# Side-chain swaps in a minibinder for MT0967

The starting design is a 90-residue minibinder modelled against MT0967, an uncharacterized protein from Mycobacterium tuberculosis. All structures and binding effects here are computed, not measured.

Target: MRFSYAEAMTDFTFYIPLAKAAEAAGYSSMTIPDSIAYPFESDSKYPYTPDGNREFMDGKPFIETFVLTAALGAVTTRLRFNFFVLKLPIRPPALVAKQAGSLAALIGNRVGLGVGTSPWPEDYELMGVPFAKRGKRIDECIEIVRGLTTGDYFEFHGEFYDIPKTKMTPAPTQPIPILVGGHADAALRRAARADGWMHGGGDPDELDRLIARVKRLREEAGKTSPFEIHVISLDGFTVDGVKRLEDKGVTDVIVGFRVPYTMGPDTEPLQTKIRNLEMFAENVIAKV

Starting binder: MSEAEKFRKQAKKLAEKLEKNGDPNSDEIEKLLEKIAELMRQSKDFMSAMKALQEIFKEYQDNPKLFFLFAAFAFNFFFSFSFGFFDDDD

This is the structural model for those sequences.
Amino acid sequence: MRFSYAEAMTDFTFYIPLAKAAEAAGYSSMTIPDSIAYPFESDSKYPYTPDGNREFMDGKPFIETFVLTAALGAVTTRLRFNFFVLKLPIRPPALVAKQAGSLAALIGNRVGLGVGTSPWPEDYELMGVPFAKRGKRIDECIEIVRGLTTGDYFEFHGEFYDIPKTKMTPAPTQPIPILVGGHADAALRRAARADGWMHGGGDPDELDRLIARVKRLREEAGKTSPFEIHVISLDGFTVDGVKRLEDKGVTDVIVGFRVPYTMGPDTEPLQTKIRNLEMFAENVIAKV
Amino acid sequence: MSEAEKFRKQAKKLAEKLEKNGDPNSDEIEKLLEKIAELMRQSKDFMSAMKALQEIFKEYQDNPKLFFLFAAFAFNFFFSFSFGFFDDDD
């Protein structure tokens, strides 16, 4: 079982010491969240709060995912960085391929491309991308990122993108894992065609169903390659629970120690965050 | 159903799952979850409820078992609302 440290919307000066502490404590990875901007006015309801309110994000810092990961990778030697998740369809996929290939080459392949669609029409408008058909769009983006990060000549001619025959240098020495986030059946089917699936938390009864579904989709497709299953789970916080998750085929447990959905800046001291992640490592990671 | 009642239902379901899995702290878990549900009922909005949860989180920092239990619940149920995981393809 591997363990991922999750922290977001905190003082940006904390990320380097947190990454070093997580690596020293025995975490395998750190999650990197993606949020591009906060709109002044929106008619959209936030689908992930009970009342649709996203005001907790107002003024919250998010460092751009490739920029943050490059900084953290430069000061660590073993810790991996998993995007959780990059909103891929709002970005030019050739630019993402260049960014991901460069990053993986620089930091010894310690990158996992956790990808998903954005629920925010405002993100699409800001980036000049249509909101409609974003699921079909991400499918093309994934193929383009995969093809352009090989270091070989690649071309692509789809509904949304046209990539003339070209190549990118440097290329990573290993394929970059592409991990698909989402709980809808379309997202699970997309994940089954990729290198892994990322669960976003929620109802514990749904987790077992989602794991079983994605595993079945892989079996039906005859897929036998390694597959990563990253979960947020109550079982991830106990030694016995971790063993149960492992028996289900879970490969990675994502853990966090703070409620980030509060108004105003994070006031939790850095040393409290380090103590919390170290305490989990001593009581769970070291014992599994 | 009020937000506090929805939360209390989810909290009871979680406590029952942990008890079924043989967690010796199931009674303490239920008491903690009821405290959270009461604070949510007293809170005027979602953001006030989250602030109250953060204060409870601080109370348990010196007890690893209860701290991880609270972290597991809070991180599992509240983190699922972040960062665009639940987008349906059109």

The binder's third helix lies against the target's loops around P50 and V259. Its fourth helix sets phenylalanines against target I232, F257 and F280, and an aromatic tail ending in aspartates runs past target Y48 toward R134. Each new design is compared with the parent sequence, the best so far. Swaps always name binder residues.

## F75H, S82L and F86Y

Q: Which is predicted to bind more tightly, the F75H, S82L, F86Y design or the parent sequence?

A: Neither; they look equivalent. H75 still fits against target I232, I254 and V255, losing A6 but adding hydrogen bonds to backbone. L82 gives up hydrogen bonds with target Y261 and gains packing on M9 and F56, while Y86 keeps Y48 but loses its backbone bond. These trades may cancel, and the parent stays.

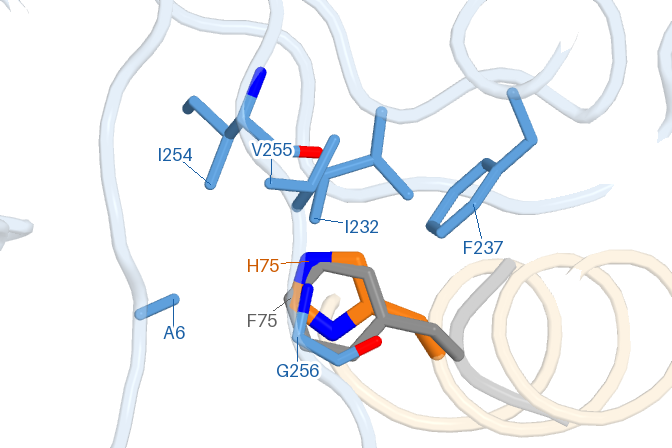
F75H near target I232, I254 and G256, with the old side chain gray, the new one orange and target residues blue. Throughout, dashed lines are the polar contacts of just the one model drawn; a bond that most other predictions lack is treated as absent in the text.

## S80Y and F85V

Q: Does predicted binding rise after S80Y and F85V?

A: No, it stays flat. Y80 extends along the target's glycine loop to G202. The smaller V85 loses target V85, G181 and M198 but makes a backbone hydrogen bond with G182. Neither swap is kept.

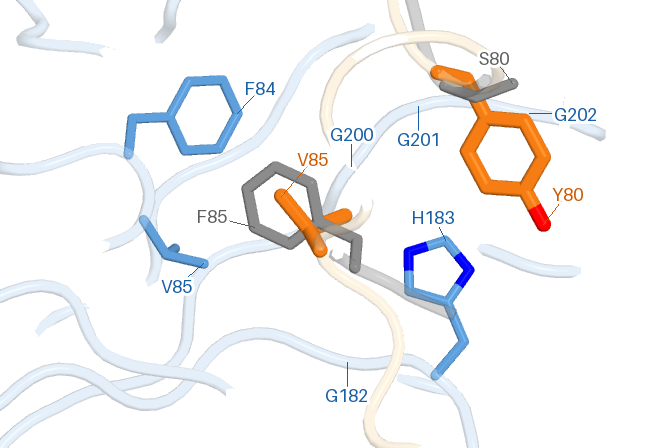
F85V and S80Y near target F84, G182 and G200–G202.

## F68Y, S80T and F85N

Q: What is the predicted binding outcome of F68Y, S80T and F85N?

A: An improvement. Y68, in the fourth helix, keeps target M279 and F280 while trading F237 and N283 for F257 and N276. T80 moves from the glycine loop to target Y48 and Y261, and N85 settles by G116 and T117. Polar groups may suit these partly polar surroundings, though no swap is isolated. All three carry forward.

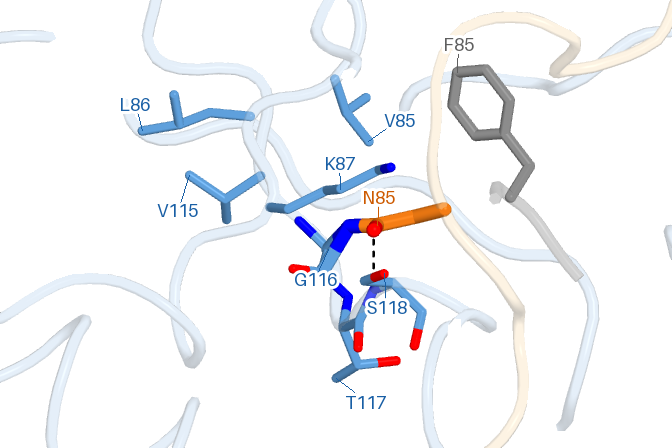
F85N near target V85, G116 and T117.

## T80Y and F81L

Q: Does predicted binding drop with T80Y and F81L?

A: Yes, steeply, and no reliable pose emerges. In the parent, binder T80 and F81 make backbone hydrogen bonds to target Y261 and Y46, respectively. Tyrosine at 80 was tolerated in an earlier background, so bulk alone is no explanation. The parent stays.

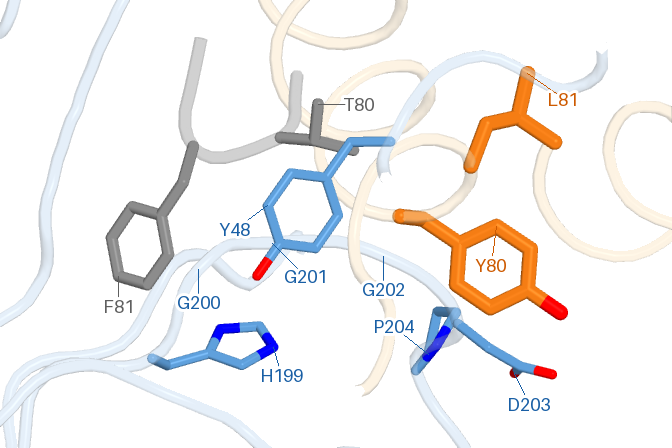
F81L and T80Y near target Y48 and G200–G202, with the variant laid onto the earlier pose.

## F79S and F81L

Q: Between the F79S, F81L design and the parent sequence, which has tighter predicted binding?

A: The new design. S79 keeps target I232 and releases F84. L81 retains its backbone bond to target Y46, adds one to Y261, and nestles against Y48 and Y261. Smaller side chains may let this segment settle better. Leucine at 81 is evidently acceptable here, casting suspicion on T80Y in the previous pairing. Both swaps are kept.

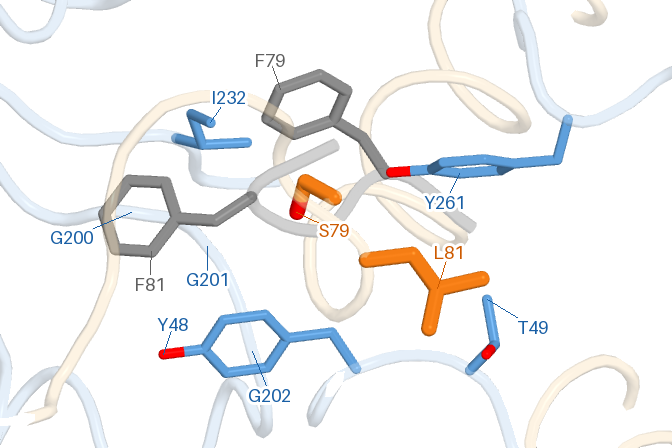
F81L and F79S near target Y48, I232 and Y261, with the old binder laid onto the new pose.

## E3I and N76Q

Q: Is binding expected to rise after E3I and N76Q?

A: Yes, it rises. Binder E3 has no stable contact in the parent, and I3 only grazes target P50. Q76 loses a hydrogen bond to target S233 but keeps its packing on I232–L234 and reaches F237. That longer reach is a plausible, unisolated cause. Both swaps join the parent sequence.

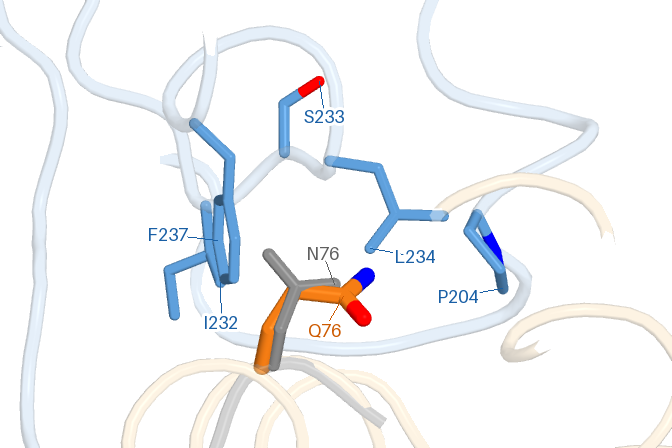
N76Q near target I232, S233, L234 and F237.

## Y68L and F78Y

Q: What do Y68L and F78Y do to predicted binding?

A: They reduce it greatly. L68 gains target F257 but loses N276 and the hydrogen bond that Y68 now makes to N283. Y78 lies against target V259 and Y261 just as phenylalanine does. The contacts point toward position 68 without clearing 78, and the parent stays.

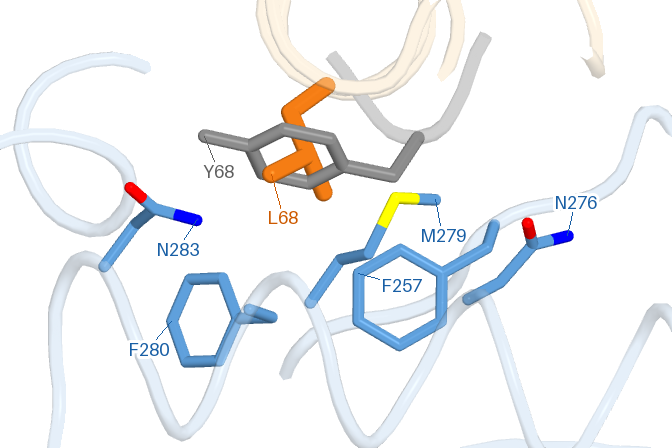
Y68L near target N276, M279, F280 and N283.

## F46H and F83Q

Q: Does modelled binding drop with F46H and F83Q?

A: Yes, sharply. H46, in the third helix, keeps target T49 and P50 but loses Y261. Q83 abandons the tail's packing on target T49 and P50 and its backbone bond with P47, merely brushing Y48. This loop probably prefers nonpolar rings. Both swaps are discarded.

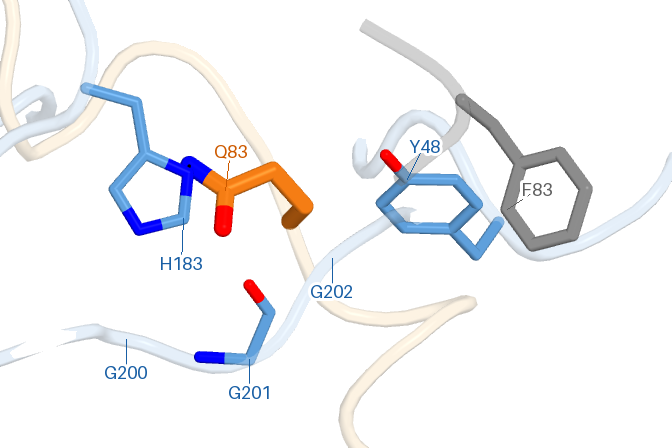
F83Q near target Y48 and H183, with the old binder laid onto the new pose.

## Q61G, D87F and D88K

Q: Which should bind more tightly, the Q61G, D87F, D88K design or the parent sequence?

A: The parent, predicted to be far ahead; the variant has no dependable pose. In the parent, Q61 hydrogen-bonds through backbone to target R275, D87 bonds to H183's backbone, and D88 pairs with R134. Lysine could repel that arginine, and glycine could loosen the third helix. The parent stays.

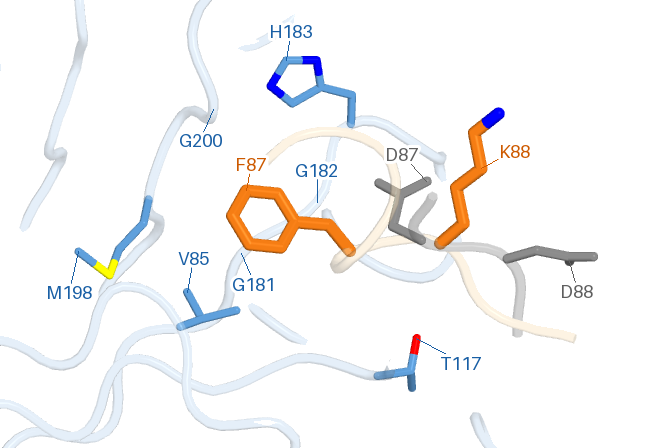
D87F and D88K near target G182 and H183.

## L14Y and F73L

Q: Does computed binding rise after L14Y and F73L?

A: No, it falls a long way, leaving the pose uncertain. Binder L14 and F73 both cover target L234, and L14 also meets F237. Enlarging one while shrinking the other may spoil this hydrophobic fit. Neither is kept.

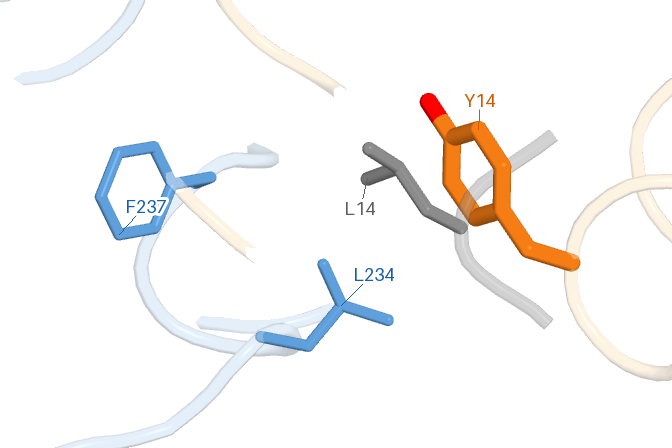
L14Y near target L234 and F237.

## N21D, M47E and D89H

Q: What binding outcome is predicted for N21D, M47E and D89H?

A: No meaningful shift. D21, in the first helix, gains hydrogen bonds to the backbone of target V239 and D240, but sits near D240's like charge. E47 largely leaves target M263, and H89 loses the salt bridge with R190. Gains may offset losses, or these contacts may matter little. The parent stays.

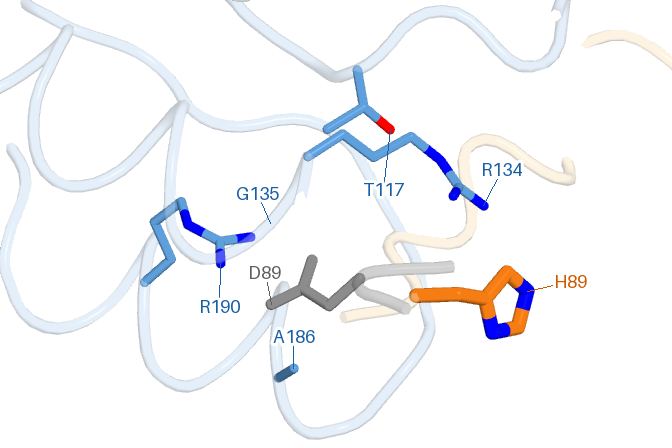
D89H near target R134, G135 and R190.

## Q10Y, L18R and F75T

Q: Is binding predicted to drop with Q10Y, L18R and F75T?

A: Yes, heavily, with no convincing pose. Binder Q10 and L18 only skim the target, whereas F75 rests against its strand residues I232, I254 and V255. Histidine was tolerated there earlier, so threonine may be too small, though the first-helix swaps could also disturb the fold. All are discarded.

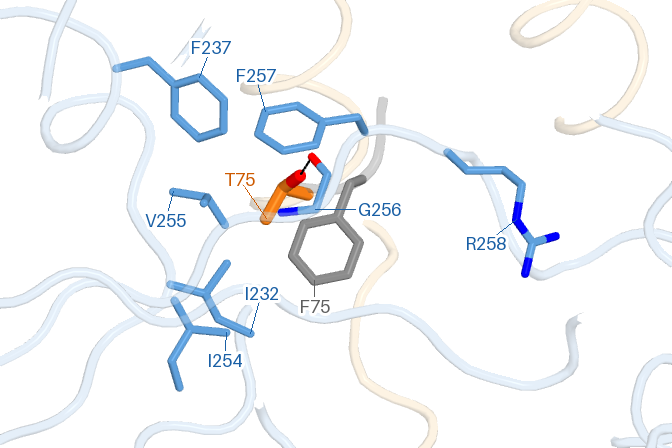
F75T near target I232, I254, V255 and G256.

## L69F, F73K and L81I

Q: Do predictions favor the L69F, F73K, L81I design or the parent sequence?

A: The parent, by a wide margin; the variant cannot be placed reliably. In the parent, L69 and L81 only brush target F237 and Y48. F73K puts a charge where a ring covers target L234, making it a likely contributor. The parent stays.

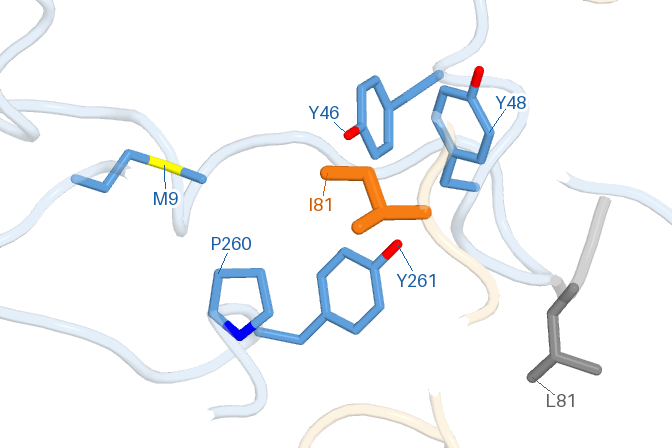
L81I near target Y48 and Y261, with the variant laid onto the earlier pose.

## Y68F and T80R

Q: Does modelled binding rise after Y68F and T80R?

A: No, it falls steeply. R80 replaces threonine's faint contacts with hydrogen bonds to target H183 and G200 and a salt bridge to E206. However, F68 lacks tyrosine's bond to target N283, and the binder's first helix loses contacts with L234, F237 and T238. Those losses may outweigh the gains. Neither swap is kept.

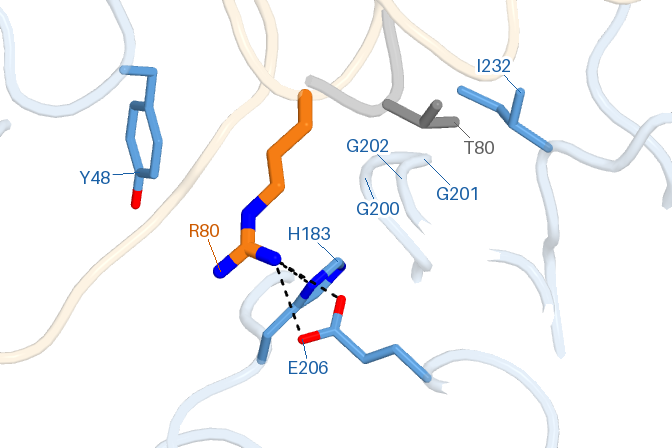
T80R near target H183, G200 and E206.

## L14M, F78Y and D90S

Q: What is the expected binding outcome of L14M, F78Y and D90S?

A: A large reduction. M14 keeps target F237 but loses L234. Y78 keeps its packing and adds a backbone bond to target Y261. S90 loses all steady contact, including the salt bridge with target R134. The lost contacts plausibly matter, although F78Y also appeared in an earlier large drop. The parent stays.

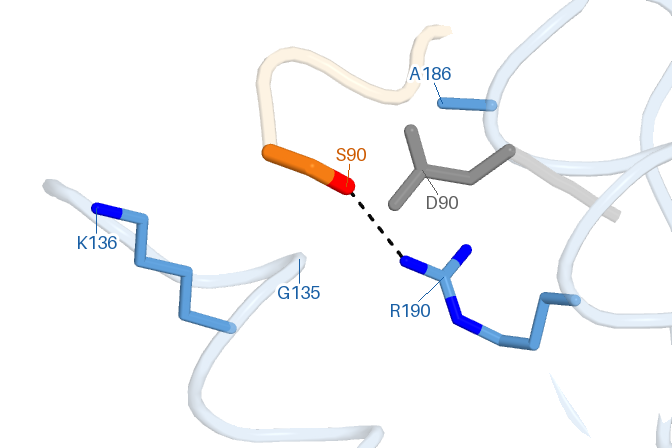
D90S near target G135, A186 and R190, with the old binder laid onto the new pose.

## The resulting design

The best design carries E3I, F68Y, N76Q, F79S, S80T, F81L and F85N. It is predicted to bind far better than the start, with a confidently modelled interface.

Final binder: MSIAEKFRKQAKKLAEKLEKNGDPNSDEIEKLLEKIAELMRQSKDFMSAMKALQEIFKEYQDNPKLFYLFAAFAFQFFSTLSFGNFDDDD

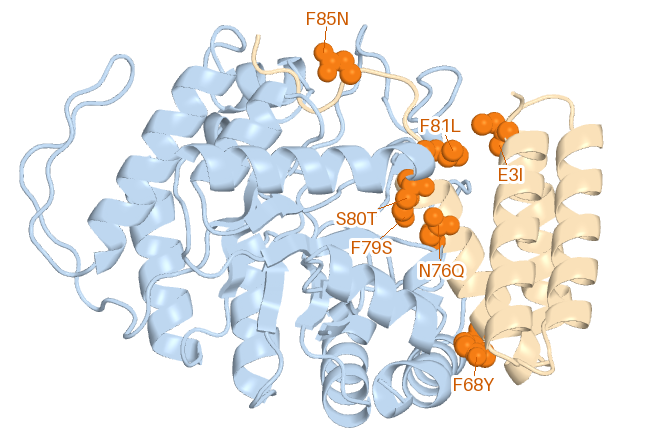
The final complex, with the target pale blue, the binder pale orange and changed side chains as orange spheres.

## What the target wants

The predictions favor a hydrophobic face with polar edges, though grouped swaps leave each position's role an inference. On the binder's fourth helix, they favor tyrosine at 68 reaching target N283, a ring at 75 against the strands, and glutamine at 76 reaching F237. Binder L14 and F73 cover target L234, while phenylalanines at 46, 78 and 83 meet the loops around P50 and Y261.

Modest side chains suit binder positions 79–81 and 85, and an acidic tail suits target R134, with D89 apparently more expendable than D88 or D90. The predictions argue against removing the hydroxyl at 68, shrinking 75, placing charge at 73, or making 46 and 83 polar together. Extra hydrogen bonds and salt bridges do not by themselves ensure better predicted binding.